# Fitting a Minibinder to a DUF3240 Protein

How do you grip a surface where oily and charged groups sit side by side? Our target, a DUF3240 domain-containing protein from Gammaproteobacteria, offers a small nonpolar patch bordered by acidic side chains and a polar loop. A binder has to cover the patch while leaving those polar neighbours with partners or with water.

Here is the target: MNSDQQLLVLSVPPALEDSLVDWLLENENCAGFTSSLAYGHSHNTQNYNLTEQVTGRQKRIQFQLFGNSQANRAIINGLENEYKNSGLHYWLMPVIEEGRL

And here is our starting minibinder, 87 residues long: MKRKVRIVMEVPYKRKKDGGESEDAVLNFEKEVEVENDELTMKEILRIMEISRKSFKKKLKKNRYTPEEAEELLREFRKRQRKIFFQ

This is the structural model for those sequences.
């Protein structure tokens, strides 16, 4: 694998979407991102609101950020400091190839 | 036993003046929210944040801000919410 590029994925409650957009736009390590609506499904529904308990799904906003390992680590460290215990879930995926046409 | 959580903020912004000049200004904001328990679960925190945000937006609509001022005020408000609840 010759690319240092990684896809950083963030999953957050909808209430945090705008705050996280602001935070990412101010972060020098974030070159850009996309966001989308997603639905989480889980056996554990204790944190689901009434509507989510009825539908069996929890709305999430999913952010996708491309960056090298150093930039993404800096973003993750900042999130750990600024969104501690917020319910933010993240994971990293290796990127085989990335480009713009 | 219900309790009340009181949110108090001073939200800075640049006020636009006639002639294109701007000055530093502050919007003071307060909101009380009833909560069901002493423990602030993540669910309660997110609910409080949403209620407070809606109240703040309503206050902005009542106070004839320029679009640029309103956007700045909302951005600064969200920053302060993050510090209050996640710091």
């Amino acid at each position: 694998m010759n690319s240092d590029q990684q896809l950083l994925v963030l999953s957050v409650p909808p209430a945090l979407e705008d705050s996280l957009v602001d935070w990412l736009l101010e972060n020098e390590n974030c070159a850009g991102f996309t966001s989308s609506l997603a639905y989480g499904h889980s056996h554990n529904t204790q944190n689901y609101n009434l509507t989510e308990q009825v539908t069996g799904r929890q709305k999430r906003i999913q952010f996708q950020l491309f960056g090298n390992s150093q930039a993404n680590r800096a973003i993750i460290n900042g999130l750990e400091n600024e969104y501690k215990n917020s319910g933010l879930h993240y994971w990293l995926m290796p990127v085989i190839e990335e480009g713009r046409l | 036993m219900k309790r009340k959580v009181r949110i108090v903020m001073e939200v800075p912004y640049k006020r636009k003046k006639d002639g294109g000049e701007s000055e530093d200004a502050v919007l003071n904001f307060e909101k009380e929210v009833e909560v069901e328990n002493d423990e602030l679960t993540m669910k309660e925190i997110l609910r409080i944040m949403e209620i407070s945000r809606k109240s703040f937006k309503k206050k902005l609509k009542k106070n004839r801000y320029t679009p640029e001022e309103a956007e700045e005020l909302l951005r600064e408000f969200r920053k302060r919410q993050r510090k209050i609840f996640f710091q």

The structures are computed, so every effect on binding is a prediction rather than a measurement.

Two binder helices face the site. On the first, Met42 rests against target Ser86, Leu46 covers target Pro13, Ala15 and Leu16, and Met49 also meets Leu16. On the second, Arg75 and Arg78 reach target Asp22, Arg82 pairs with target Glu82, and Phe86 lies against target Leu16, Tyr83 and Ser86. We build each candidate on the best design so far, the incumbent.

## 1. Arg78→Lys and Gln87→Ala

Arg78→Lys with Gln87→Ala is worth a look, because it is predicted to impair binding. In the incumbent, Arg78 lies along target Asp18 and Ser19 and forms a salt bridge with Asp22, while the binder's terminal Gln87 hydrogen-bonds to target Glu82. Lysine has less reach, and alanine has no polar side chain. Either could matter, but the candidate cannot be placed reliably.

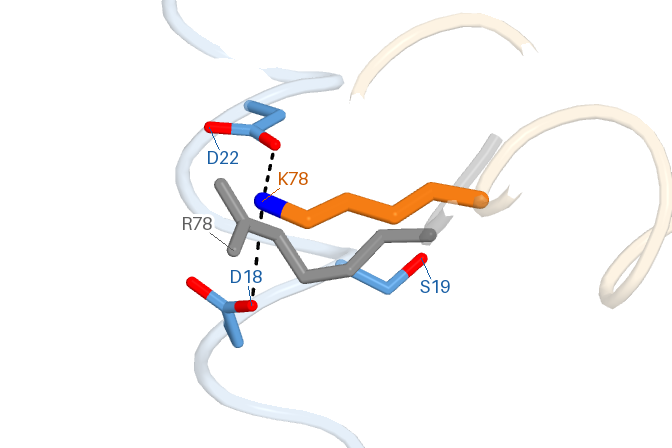
Arg78→Lys beside target Asp18, Ser19 and Asp22, with the old side chain gray, the new one orange and target residues blue. Only one of the repeated predictions is pictured each time, with dashes for its possible hydrogen bonds; only those that persist from model to model count as bonds in the text.

## 2. Arg75→Lys and Gln87→Phe

In our computations, Arg75→Lys with Gln87→Phe weakens binding. Binder Arg75 normally leans on target Asp22, and a phenyl ring cannot reproduce glutamine's hydrogen bond to target Glu82. No dependable complex emerges to show what happens instead, and we keep the starting design.

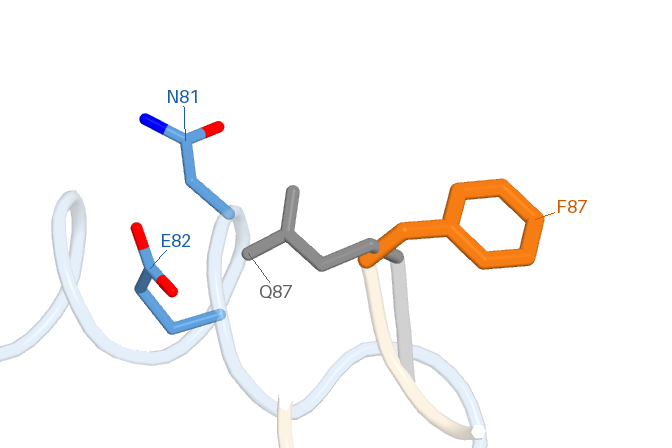
Gln87→Phe near target Asn81 and Glu82.

## 3. Met49→Ile

Per the model, Met49→Ile probably enhances recognition of the target, and greatly. Methionine rests against target Leu16, whereas isoleucine only grazes Ala15 and Leu16. Next door, binder Glu50 gains a contact with target Ala15. Perhaps the compact, branched side chain lets the first helix seat better, though the contacts hardly explain so large a gain. This becomes our incumbent.

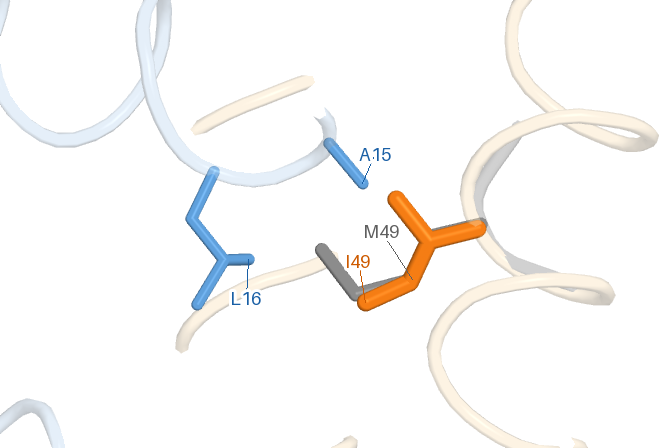
Met49→Ile beside target Ala15 and Leu16.

## 4. Arg82→Tyr

The predicted grip of the Arg82→Tyr variant loosens sharply. The arginine lies against target Glu82 and Tyr83 and forms a salt bridge with the glutamate. Tyrosine's placement is uncertain, but its neutral ring cannot supply that charge, which is a plausible cause.

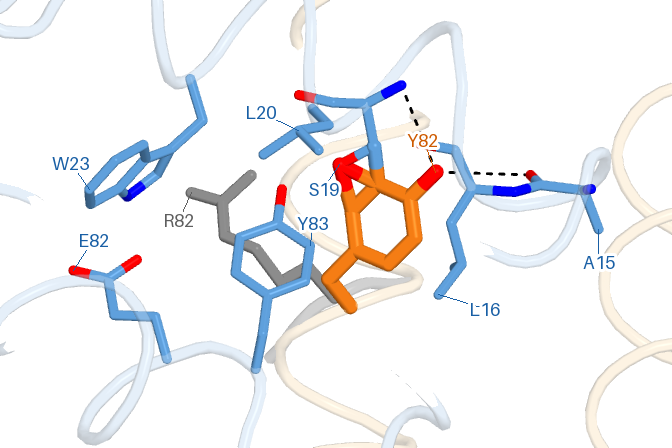
Arg82→Tyr among target residues including Ser19, Trp23, Glu82 and Tyr83.

## 5. Arg82→Leu and Gln87→Lys

The binder bearing Arg82→Leu and Gln87→Lys is expected to engage the target far less tightly than the incumbent does. Leucine touches target Ser19 and Tyr83 but loses the salt bridge. Binder residue 87 leaves target Glu82 and merely brushes Asn81 and Lys84.

Elsewhere, binder Phe86 picks up target Asn85 but loses a backbone hydrogen bond to Lys84, and binder Lys79 gains a salt bridge to target Glu26. Apparently the new contacts cannot replace the old.

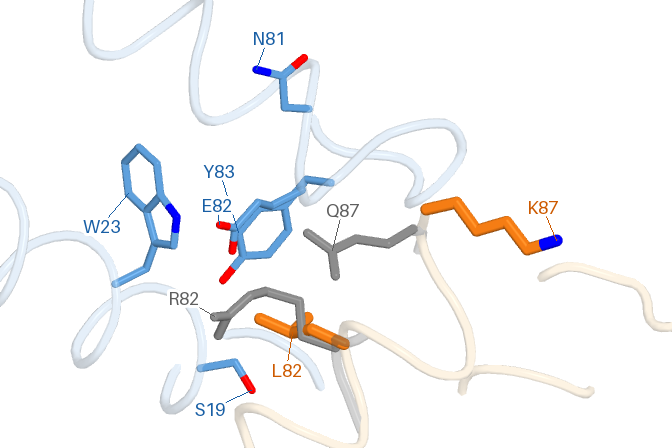
Arg82→Leu and Gln87→Lys with target Ser19, Trp23, Asn81, Glu82 and Tyr83.

## 6. Ile49→Phe

Ile49→Phe deserves a look, because it severely impairs modelled binding. The ring makes fuller contact with target Ala15 and Leu16 than isoleucine does. Yet binder Glu50 comes off that alanine, and binder Arg53 loses its hydrogen bond to the alanine's backbone. The bulk may be propping its neighbours away.

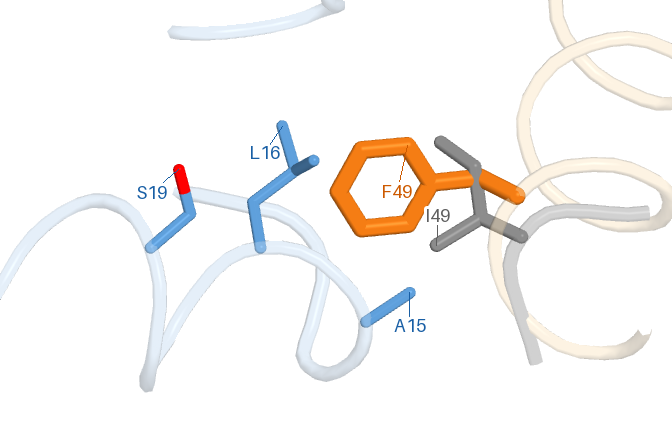
Ile49→Phe beside target Ala15 and Leu16.

## 7. Glu50→Phe and Gln87→His

Our computations predict that Glu50→Phe with Gln87→His weakens binding greatly. Rings replace the flexible side chains that rest on target Ala15 and Glu82, respectively. They may fit poorly, but we have no trustworthy structure, and this pair cannot separate their effects.

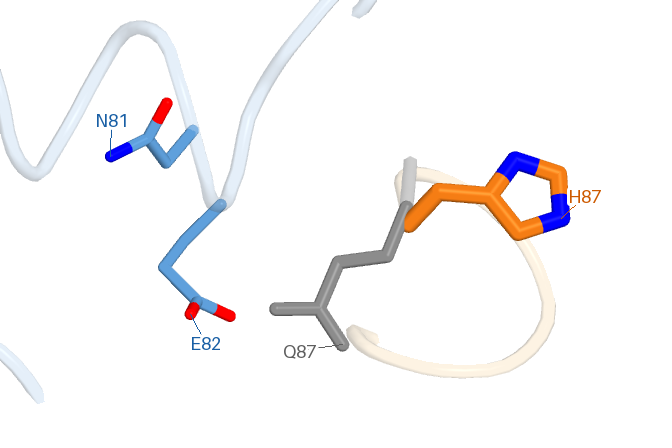
Gln87→His near target Asn81 and Glu82.

## 8. Arg78→Lys and Phe86→Arg

Per the model, Arg78→Lys with Phe86→Arg probably impairs recognition severely. One mutation alters the partner of target Asp22. The other puts a charge where a phenyl ring covers target Leu16 and Tyr83. Burying a charge is generally costly, although the binding geometry here is unresolved.

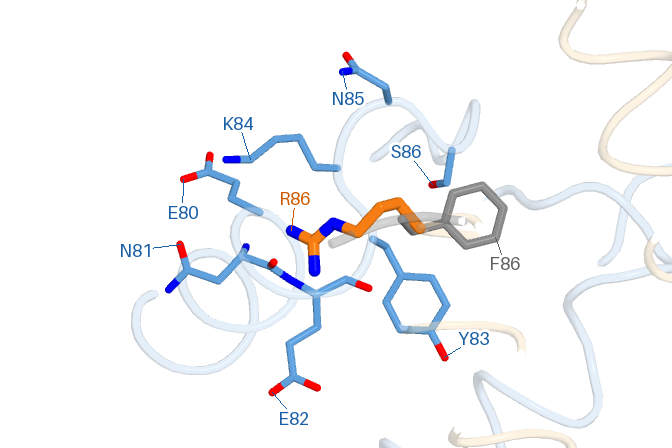
Phe86→Arg, laid onto the earlier design's pose, with target Glu80 through Ser86.

## 9. Arg82→Lys and Phe86→Leu

With Arg82→Lys and Phe86→Leu, the computed grip loosens drastically, and no convincing arrangement is found. Both mutations look conservative: we keep a positive charge for target Glu82 and a hydrophobe for target Leu16 and Tyr83. That suggests shape also matters at one or both positions.

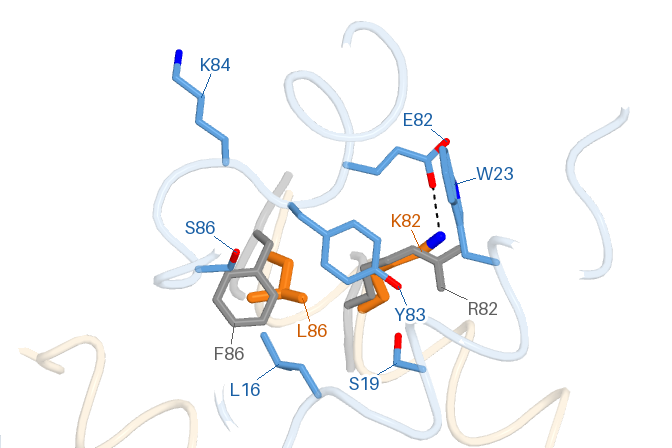
Phe86→Leu and Arg82→Lys among target residues including Leu16, Trp23, Glu82 and Tyr83.

## 10. Leu74→Lys

The binder bearing Leu74→Lys is predicted to engage the target about as tightly as the incumbent does. Neither side chain makes a persistent target contact from this spot on the second helix, which probably explains the tolerance. We keep leucine.

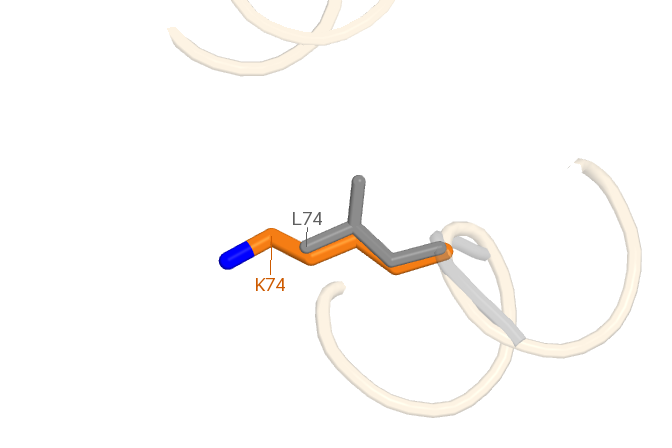
Leu74→Lys, with no target residue close enough to draw.

## 11. Leu46→Phe and Arg75→Gln

Leu46→Phe with Arg75→Gln merits attention, because it badly impairs predicted binding. Phenylalanine meets the same target residues as leucine, Pro13, Ala15 and Leu16, so its size buys no new partner. Glutamine drops arginine's charge and scarcely reaches target Asp22. Crowding, lost attraction or both could be responsible.

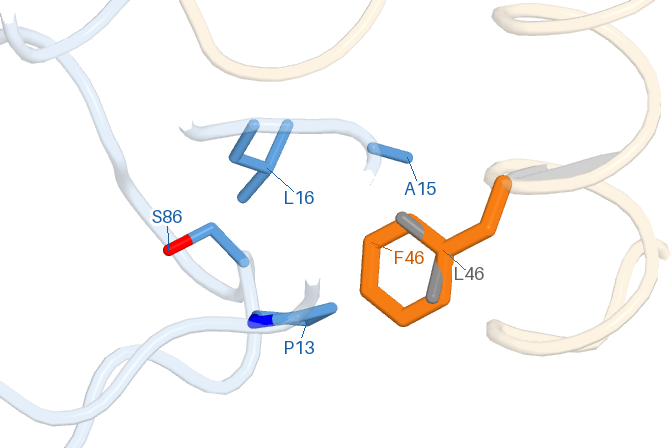
Leu46→Phe with target Pro13, Ala15, Leu16 and Ser86.

## 12. Arg78→Leu

In our calculations, Arg78→Leu weakens binding. Leucine keeps the contacts with target Asp18 and Ser19 but gives up the salt bridge to Asp22. Binder Arg53 and Lys57 both gain salt bridges to target Asp18, seemingly without making up the loss. Where a charge pair sits appears to matter.

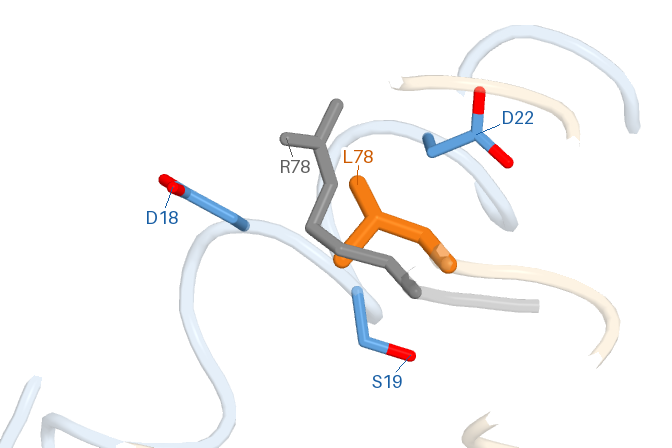
Arg78→Leu beside target Asp18, Ser19 and Asp22.

## 13. Ile49→Leu and Glu50→Asp

According to the model, Ile49→Leu with Glu50→Asp probably impairs recognition by a wide margin. The new leucine skims target Leu16 and no longer reaches Ala15, which the shorter aspartate hardly touches. Binder Leu46 also loses target Leu16. Together, two small changes seem to unsettle the first helix's fit.

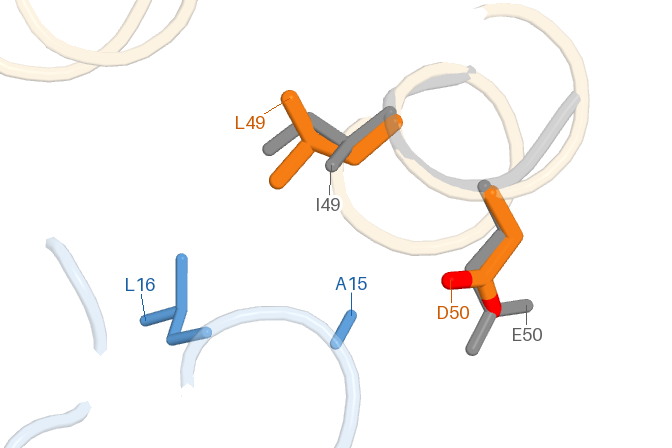
Ile49→Leu and Glu50→Asp beside target Ala15 and Leu16.

## 14. Leu46→Phe and Arg82→Gln

The modelled grip of the variant with Leu46→Phe and Arg82→Gln loosens greatly. We add bulk over target Pro13, Ala15 and Leu16 and remove the charge facing target Glu82. Both changes echo earlier setbacks, but the complex is too uncertain to interpret.

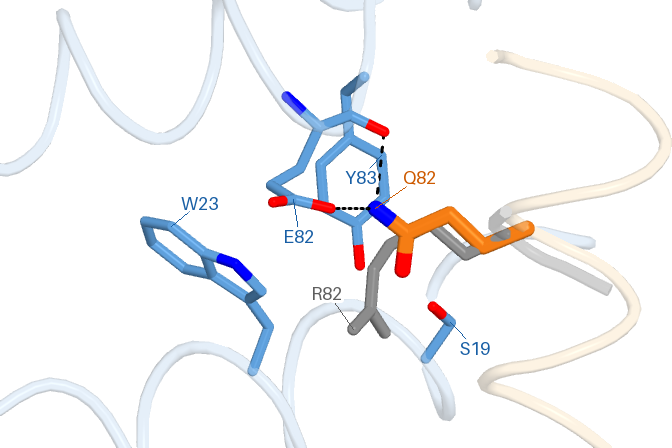
Arg82→Gln with target Ser19, Trp23, Glu82 and Tyr83.

## 15. Phe86→Trp

The binder bearing Phe86→Trp is expected to hold the target much less tightly than the incumbent does. Phenylalanine sits against target Leu16, Tyr83 and Ser86, with its backbone hydrogen-bonded to that of Lys84. Tryptophan finds no well-defined position. Being aromatic seems insufficient, perhaps because the larger ring lacks room.

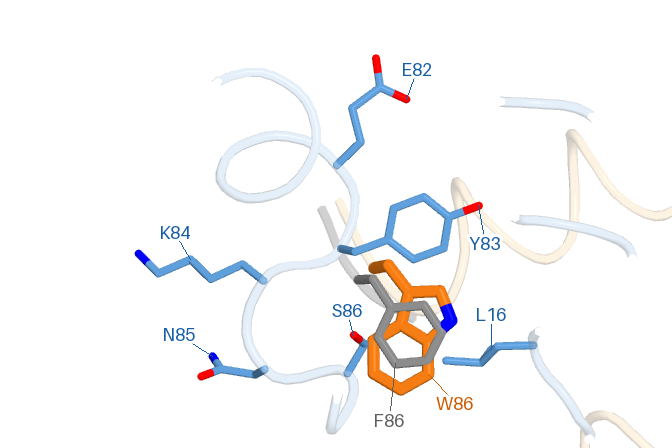
Phe86→Trp with target Leu16 and Glu82 through Ser86.

## 16. Glu50→Gly

Glu50→Gly is worth examining, because it strongly impairs computed binding. Glycine removes the side chain that rests on target Ala15, and it also tends to destabilize helices. Without a reliable complex, both explanations stay open.

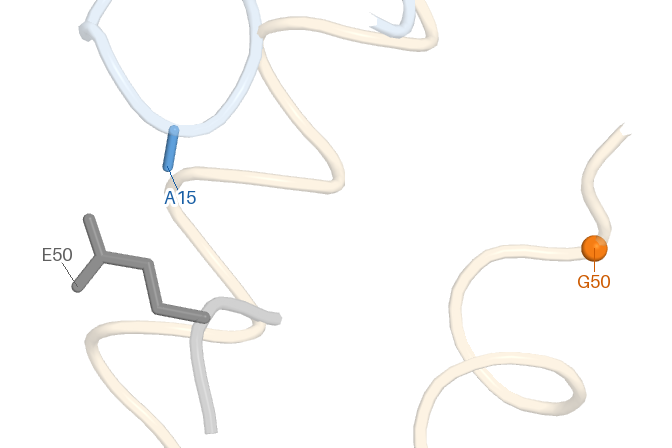
Glu50→Gly, laid onto the earlier design's pose, beside target Ala15.

## 17. Phe86→Glu

Our calculations predict that Phe86→Glu weakens binding dramatically. A carboxylate is a poor substitute for a ring against target Leu16 and Tyr83, and nearby target Glu82 might repel it. That is chemical inference, since the candidate has no clear binding mode.

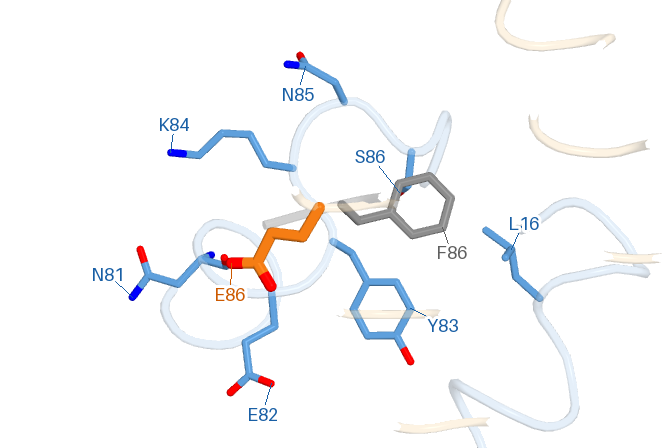
Phe86→Glu, laid onto the earlier design's pose, with target Leu16 and Asn81 through Ser86.

## 18. Glu50→Tyr

Per the model, Glu50→Tyr probably impairs recognition severely, leaving the binder's placement in doubt. A large ring thus fares poorly here, as glycine does. Glutamate's modest contact with target Ala15 does not fully explain this sensitivity.

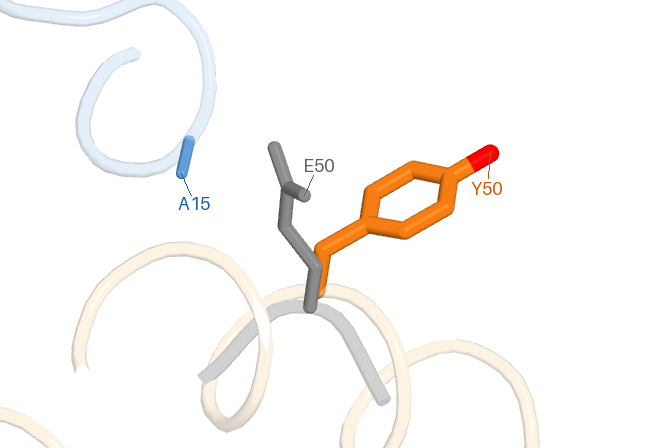
Glu50→Tyr beside target Ala15.

## 19. Met42→Gln and Arg53→Thr

With Met42→Gln and Arg53→Thr, the predicted grip tightens. Glutamine keeps methionine's contact with target Ser86 and adds a hydrogen bond to the backbone of Asn85, a natural role for an amide beside a loop. Threonine gives up arginine's hydrogen bond to the backbone of target Ala15 and makes no lasting contact.

Elsewhere, binder Lys43 gains a hydrogen bond to the backbone of target Tyr48, binder Arg82 gains one to target Ser19, and binder Gln87 leaves target Glu82. The new bonds plausibly outweigh the losses, but the credit belongs to the pair, and we keep both mutations.

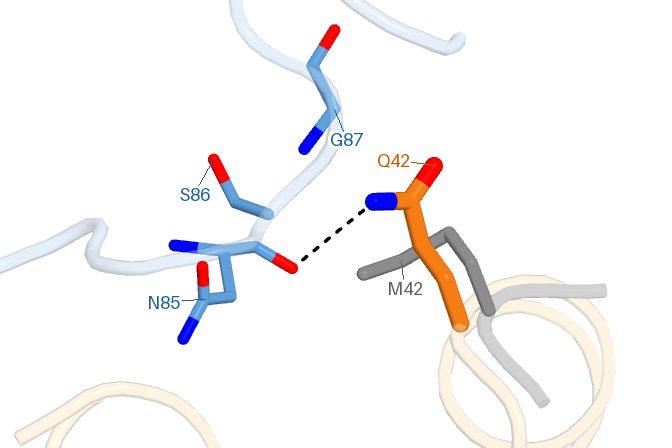
Met42→Gln beside target Asn85, Ser86 and Gly87.

## What this target wants

The best design overall carries Met42→Gln, Met49→Ile and Arg53→Thr, and is predicted to bind far better than the start.

Here is its sequence: MKRKVRIVMEVPYKRKKDGGESEDAVLNFEKEVEVENDELTQKEILRIIEISTKSFKKKLKKNRYTPEEAEELLREFRKRQRKIFFQ

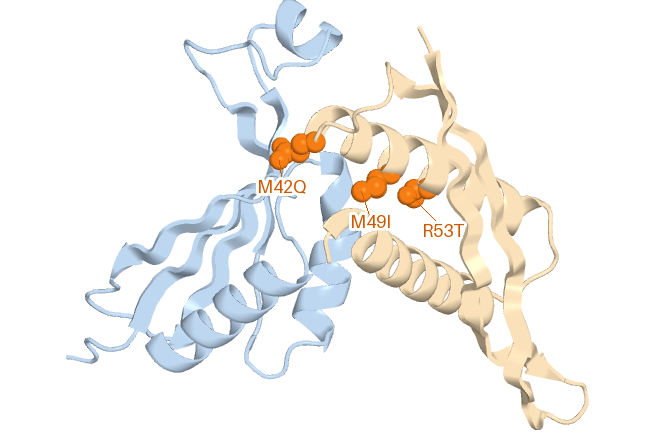
The final complex, with the target pale blue, the binder pale orange and side chains that differ from the start as orange spheres.

On the binder's first helix, the predictions favor moderately sized aliphatic side chains by the nonpolar patch: Leu46 over target Pro13 and Leu16, and Ile49, despite its slight direct contact. They also favor keeping binder Glu50 against target Ala15, and placing Gln42, tested only alongside Thr53, within hydrogen-bonding reach of the target's loop.

On the second helix, they favor Arg78 for target Asp22, Arg82 for target Glu82 and Ser19, and Phe86 against target Leu16 and Tyr83. Binder position 74, away from the interface, tolerates lysine.

The predictions argue against neutralizing those two arginines, putting charge or extra bulk at binder position 86, and placing aromatic rings at 49, 50 and possibly 46. Glycine at 50 is also disfavored. What they favor overall is a snug nonpolar fit, bordered by well-placed salt bridges and hydrogen bonds.